User: My nanobody covers a patch of strands and adjoining loops on a subtilase-type protease inhibitor from Kutzneria. What is that surface like?

Target: MLRQLWVASLVLLSAVTVDQQGGVALRADEPQVGSELQLTKVAGAGDTVKRLERVLLCDPVGGDHPYGDAACHDLSVASSDFDHLPGDPNGVCATGSRHYDPVTVSATGIWEGTPITFEKTYDNPCKLRLHTGPVFEF

Starting binder: QVQLQESGGGLVQPGGSLRLSCAASGFTISSALMRWYRQAPGEEREFVAFILSGSDITNYADSVKGRFTISRDNGKNTLYLQMNSLKPEDTAVYFCVAFRRGADSSWGQGTQVTVSS

In silico complex, binder last:
């Protein structure tokens, strides 16, 4: 009597490949929410303001970003922390590119299922490039 | 074959409303990041609104925030733009665009919206 109950429990556990109950988050058939970002760059002042926008999709790369593979890579390395992007560590700003010429960048969307909102103003386009590398290079 | 077809444009008075539709074929609209753009004569193309794939997270250009609403009906495979409190500066050709992972972007041909007295 006890062995039959034990055997029935073991058979049910052994046959678990048929159907899994409960909220197992690692099932292969769950929708994958990838990474989808709108990236914006605004430069200039007054009547000469220029706004540029790009869609960046990752895993796999998509959208209209001209350097999408590099941007997705750098964001992955930084875990979507835009303040700590790898940037352009070998870049230098020539004297003529160091003047105050503010550029504001932003990102809105989802990174690996987590909502993202980011906005920052850099003193000039060269500093933007040094800090953000390919991510806002458009 | 992926196709996007806009409709619902026309002539409307200031303060009026229009609803634009973008019917999609060849892909499931909920699997794409969908955007509306607009372009007025002699001007660069301007972002209007987007809706993320698989969710209802949306965003809007400041110039339309509070007046325009982007939405989709997955049963009809159709994207919408509800435009209220229309102004003359909203006059443009409006385009819907689909961005899918691993594919080039797909554009509709556009629909004209004219806001004039």
């Amino acid at each position: 009597m006890l062995r039959q109950l034990w055997v029935a429990s073991l058979v049910l556990l052994s046959a678990v490949t048929v159907d899994q109950q409960g909220g197992v988050a690692l099932r292969a058939d769950e929708p994958q929410v990838g990474s989808e970002l709108q990236l914006t760059k605004v430069a200039g002042a007054g009547d000469t303001v220029k706004r540029l926008e790009r869609v960046l999709l990752c895993d796999p790369v998509g959208g209209d970003h001209p350097y999408g593979d590099a941007a997705c890579h750098d964001l992955s390395v930084a875990s979507s922390d835009f303040d700590h992007l790898p940037g352009d560590p070998n870049g230098v700003c020539a004297t003529g590119s160091r003047h105050y010429d503010p550029v504001t960048v932003s990102a809105t969307g989802i990174w690996e299922g987590t909502p993202i909102t980011f906005e920052k103003t850099y003193d000039n386009p060269c500093k933007l490039r040094l800090h953000t590398g390919p991510v806002f290079e458009f | 074959q992926v196709q996007l077809q806009e409709s619902g444009g026309g002539l409307v008075q200031p303060g009026g409303s229009l609803r634009l539709s973008c019917a999609a074929s060849g892909f499931t609209i909920s699997s794409a990041l969908m955007r509306w753009y607009r372009q007025a004569p002699g001007e660069e193309r301007e972002f209007v609104a987007f809706i993320l794939s698989g969710s209802d997270i949306t965003n809007y250009a400041d110039s339309v925030k509070g007046r325009f609403t982007i939405s989709r009906d997955n049963g009809k495979n159709t994207l919408y733009l509800q435009m209220n409190s229309l102004k003359p500066e909203d006059t443009a050709v409006y385009f819907c665009v689909a961005f899918r992972r691993g594919a080039d972007s797909s554009w509709g041909q556009g629909t004209q919206v004219t806001v004039s007295s």

Expert: The target's strands present hydrophobic Val55 and Leu57 alongside polar Gln38 and acidic Glu36 and Glu53. Its loops offer Ile110 and exposed backbone around Pro60. Every structure and binding outcome here is computed rather than measured.

User: Each trial mutates the best design so far, the template. Does S53T/F99Y sacrifice binding strength?

Expert: Yes, predicted strength drops. Binder Ser53 hydrogen-bonds to target Glu36, and binder Phe99 rests against target Val55, Gly63 and Asp64. The variant cannot be placed reliably, so the contacts don't reveal which mutation hurts.

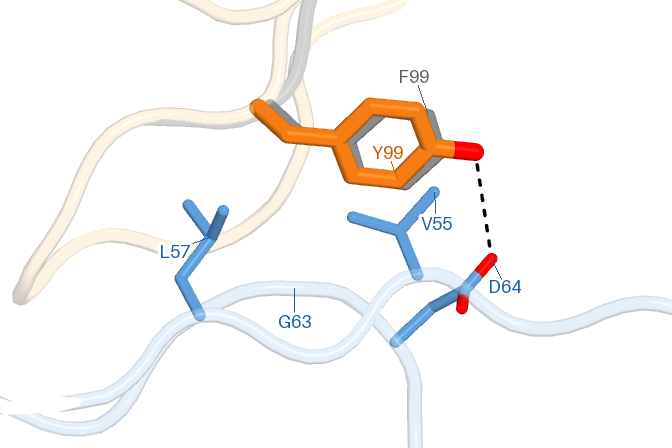
F99Y near target Val55, Gly63 and Asp64, with the old side chain gray, the new one orange and target residues blue. Here and below, any dashes link polar atoms that lie close in one sampled model; the description keeps to bonds found in a majority of the models.

User: I need a binder at least as good as the template. Does L33M/R35Y/S55P clear that bar?

Expert: No, it is predicted to fall far short, with no dependable binding mode. Binder Leu33 and Arg35 both cover target Val55, and Arg35 hydrogen-bonds to target Gln38. A rigid tyrosine may fit poorly there, or proline may distort CDR2.

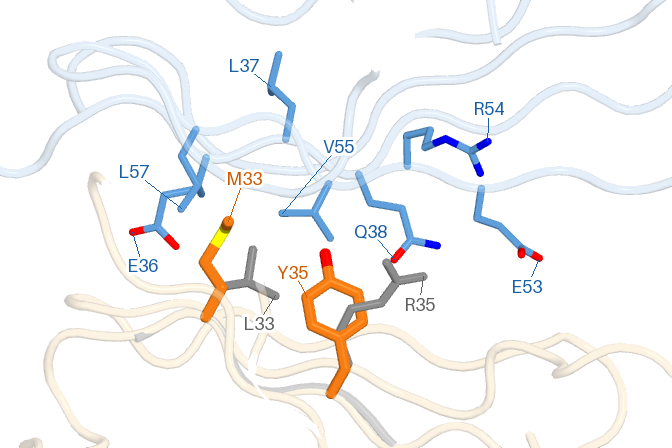
L33M/R35Y overlaid on the template's pose, near target Gln38, Glu53 and Val55.

User: Report the expected outcome of R35K/F50P.

Expert: Binding is expected to improve, making this the template. Binder Lys35 keeps the packing on target Val55 and trades the Gln38 hydrogen bond for a salt bridge to Glu53. Binder Pro50 still meets target Gln38 but loses Thr108. The charge pairing may explain the gain, though neither mutation is tested alone.

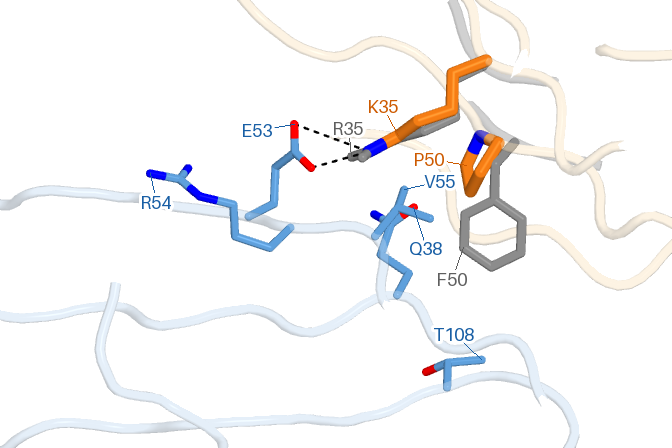
R35K/F50P with target Gln38, Glu53, Val55 and Thr108.

User: Good or bad for binding: P50V/G54K/R101S?

Expert: Bad, by prediction. Binder Arg101 lies along target Gly34, Leu57 and Pro60 and hydrogen-bonds to the backbone of Ser35 and Cys58. Serine reaches only Pro60. Binder Gly102 also loses its backbone bond to target Val61, and binder Val50 just grazes target Gln38. Losing arginine's reach plausibly loosens CDR3.

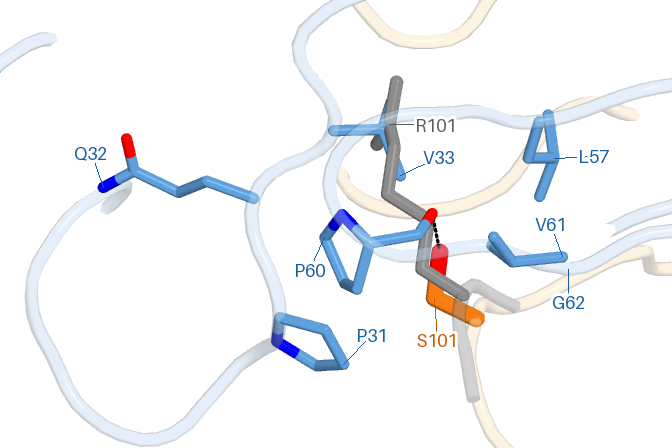
R101S with target Leu57, Pro60 and Val61.

User: Is S55T likely to be harmful?

Expert: No, it is predicted to be neutral. Either binder side chain only brushes target Ile110, so the extra methyl seems to have little to do. The template stays.

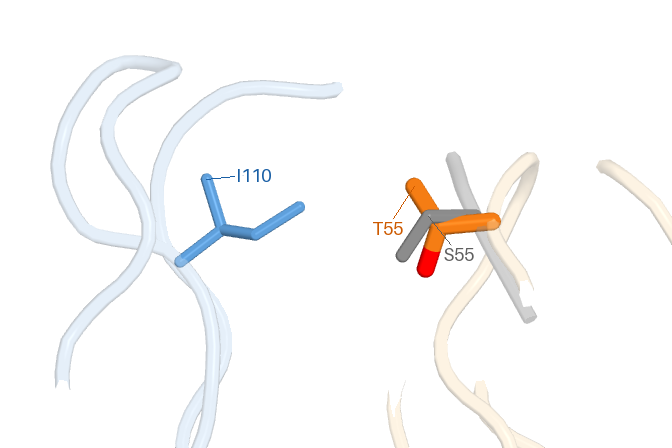
S55T beside target Ile110.

User: Would K35R/S53D strengthen the grip?

Expert: No, the modeled grip is much weaker, and no reliable pose emerges. The mutations alter the binder's partners for target Glu53 and Glu36. Since the starting binder accommodates Arg35, the likelier cause is Asp53, which would bring a negative charge beside target Glu36.

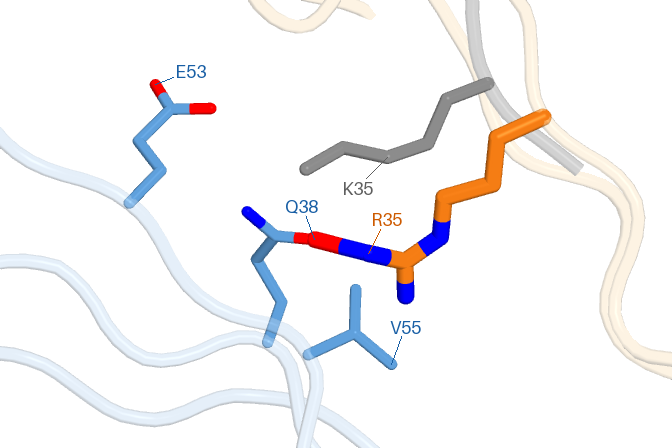
K35R with target Gln38, Glu53 and Val55.

User: Does F99Q/G102T sacrifice strength?

Expert: Yes, the predicted loss is large, and the placement is uncertain. Glutamine removes the binder's aromatic cover over target Val55. Threonine may restrict the conformation that lets binder Gly102 bond to the backbone of target Val61. Either could be responsible.

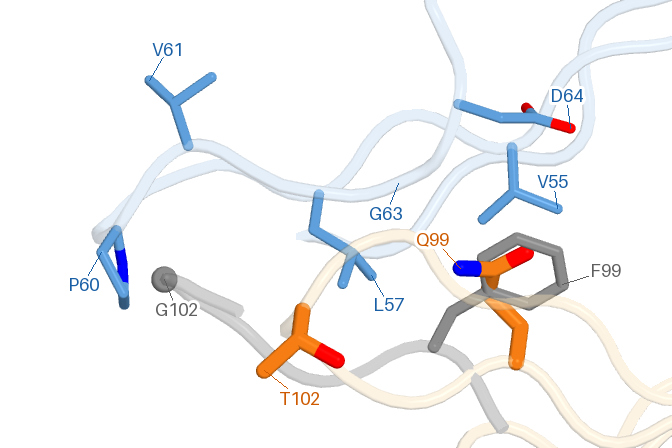
F99Q/G102T with target Val55, Val61, Gly63 and Asp64.

User: Does G54K/R101T at least match the template?

Expert: No, it falls far short in the prediction, without a convincing pose. In the earlier trial, binder Lys54 keeps glycine's backbone bond to target Glu36. Suspicion therefore leans toward binder Thr101, probably too short to span target Ser35 and Cys58, although lysine is present in both weakened variants.

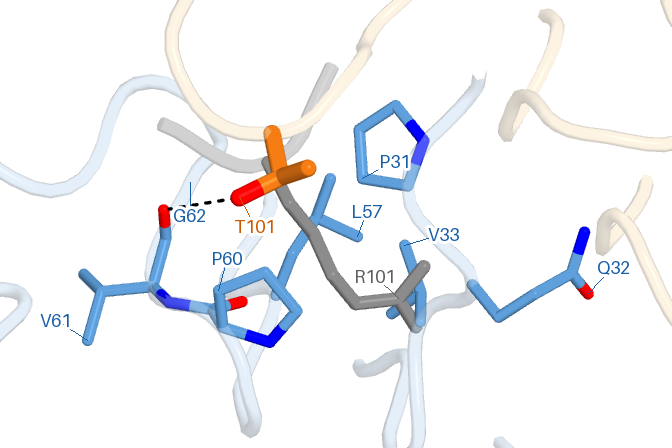
R101T with target Leu57, Pro60 and Val61.

User: What outcome is expected for I57A/F99I?

Expert: Binding is expected to be severely impaired, and the model finds no trustworthy fit. Binder Ile57 only skims the target around Ile110, so replacing binder Phe99 probably matters more. Isoleucine is hydrophobic too, but may not reproduce a flat ring's fit against target Gly63 and Asp64.

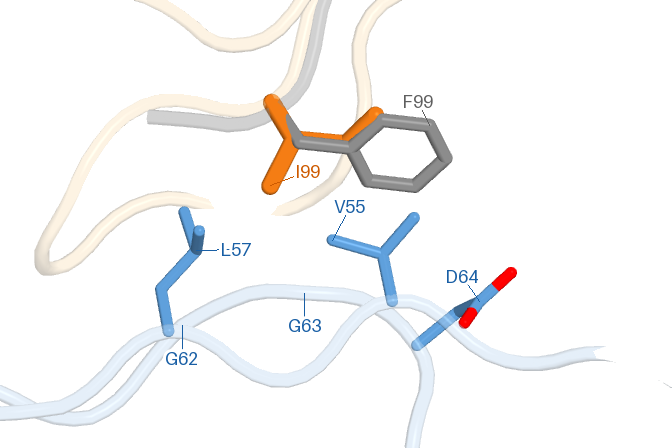
F99I overlaid on the template's pose, near target Val55, Gly63 and Asp64.

User: Good or bad: R100W/G102I?

Expert: Very bad for predicted binding, with the pose unresolved. Binder Arg100 makes only glancing contact with target Leu57 and Gly62, while binder Gly102 pairs with the backbone of target Val61. Bulky hydrophobic replacements may prevent that close approach.

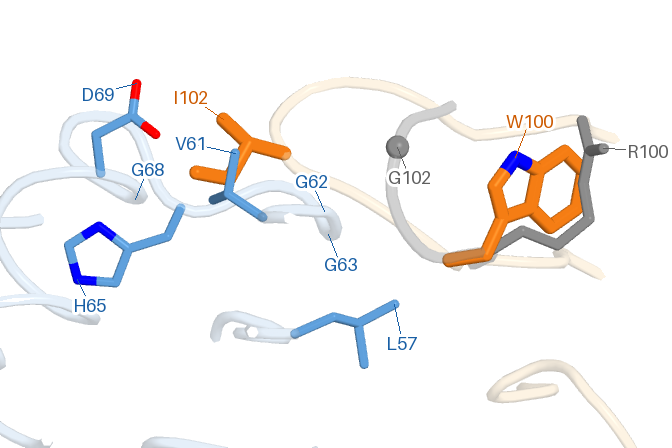
R100W/G102I overlaid on the template's pose, near target Leu57, Val61 and Gly62.

User: Is L33F/G54R likely to harm binding?

Expert: No, it is predicted to help, and it becomes the template. Binder Phe33 keeps leucine's contacts with target Val55 and Leu57 and adds Glu36. Binder Arg54 loses the backbone bond to target Glu36, only grazing it and Gln32. Fuller packing by the ring is a plausible explanation, though the mutations aren't separated.

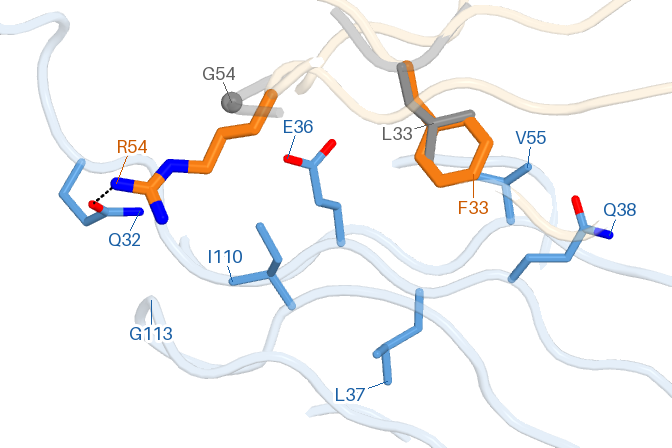
L33F/G54R with target Gln32, Glu36 and Val55.

User: Would L52I/R101E tighten the hold?

Expert: No, the computed hold is far weaker, and the binder sits differently. Its residue 52 leaves target Glu36, Gly109 and Ile110 for Pro86, while its residue 101 moves to target Pro66 and Tyr67. Glutamate cannot donate arginine's hydrogen bonds and may be repelled by target Glu36.

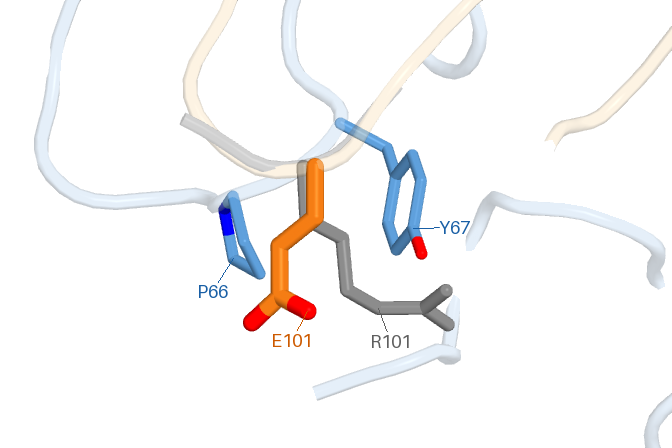
R101E with target Pro66 and Tyr67, the template overlaid on the variant's pose.

User: Does R54W/T58S give up strength?

Expert: Yes, predicted strength falls. Binder Trp54 gains packing against target Gln32 and Val33, while binder position 58 has no steady contact either way. Binder Tyr37 gains packing on target Glu53, and binder Ile57 loses target Gly109. These contacts don't explain the decline.

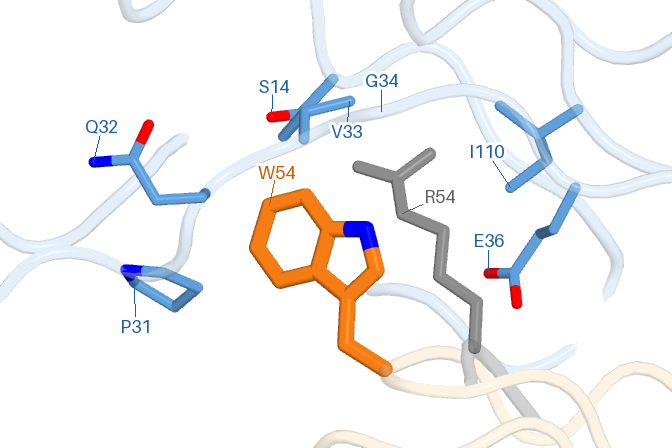
R54W with target Gln32, Val33 and Glu36.

User: Does S30N/L52I/S55T clear the template's bar?

Expert: Yes, it is predicted to surpass it, and all three mutations carry forward. Binder Ile52 keeps leucine's target partners, Glu36, Gly109 and Ile110, while binder Asn30 and Thr55 make no lasting contact. Binder Arg101 gains a salt bridge to target Glu36 but loses its bond to Ser35. Binder Tyr37 and Phe47 gain packing on target Glu53 and Gln38, respectively. The benefit may come from subtle reseating.

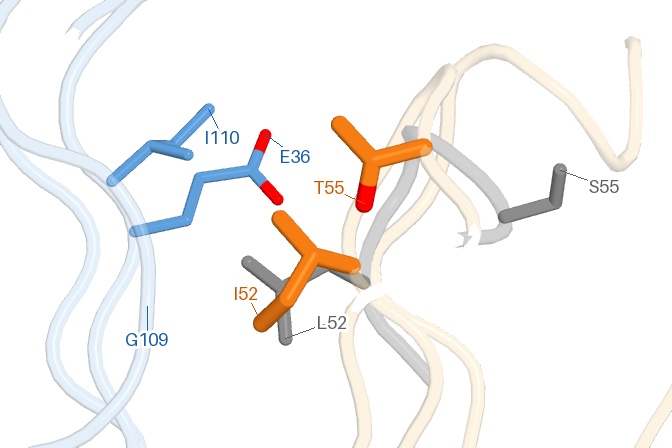
L52I/S55T with target Glu36, Gly109 and Ile110.

User: Report the expected outcome of P50L.

Expert: Predicted binding improves, so this becomes the template. Like proline, binder Leu50 lies against target Gln38. Binder Arg101 regains its bond to target Ser35, while binder Lys35 and Tyr37 lose their interactions with target Glu53. Leucine may suit the binder's strand better, but the contacts alone don't explain the gain.

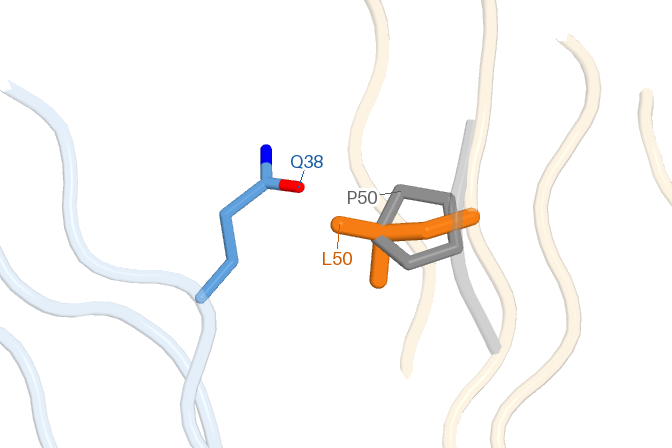
P50L beside target Gln38.

User: Good or bad for binding: K35I/R100L?

Expert: Very bad, the prediction says, and it offers no reliable placement. Binder Lys35 now hydrogen-bonds to target Gln38 while resting on Val55, and isoleucine cannot supply that bond. Binder Arg100 contacts the target only lightly, but its loss may also contribute.

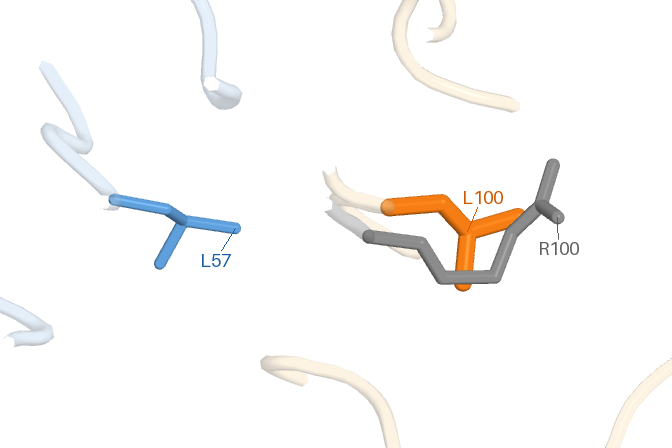
R100L overlaid on the template's pose, beside target Leu57.

User: Which design is best overall, and what does this target want?

Expert: The design carrying S30N/L33F/R35K/F50L/L52I/G54R/S55T is predicted to bind far better than the start, with a confidently modeled interface.

Final binder: QVQLQESGGGLVQPGGSLRLSCAASGFTINSAFMKWYRQAPGEEREFVALIISRTDITNYADSVKGRFTISRDNGKNTLYLQMNSLKPEDTAVYFCVAFRRGADSSWGQGTQVTVSS

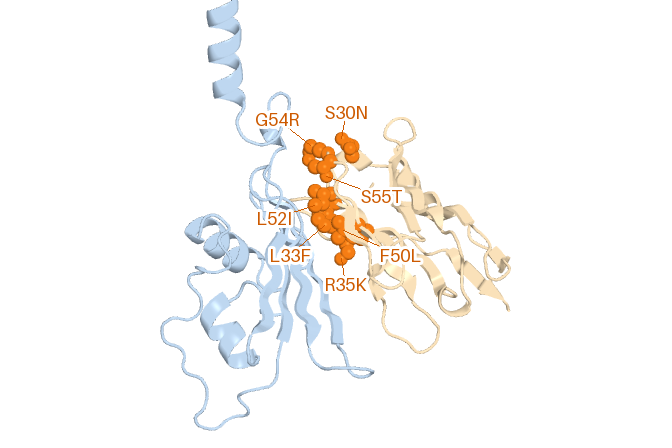
The final complex, with the target pale blue, the binder pale orange and side chains that differ from the start as orange spheres.

The predictions favor aromatic rings at binder positions 33 and 99 around target Val55, with binder Phe47 and Leu50 against target Gln38 and binder Ile52 against target Ile110. For polar contacts, they favor binder Lys35 reaching target Gln38 and a small, neutral binder Ser53 bonding to target Glu36. In CDR3, they favor the long, positive Arg101, which engages target Glu36 and nearby backbone, and Gly102, which pairs with target Val61. A salt bridge to target Glu53 appears dispensable.

They disfavor variants with acidic residues at binder positions 53 or 101, short side chains at 101, branched ones at 102, tyrosine or isoleucine at 35, or replacements for Phe99 or Arg100. Those warnings all come from combined mutations, so the blame on any single position remains an inference.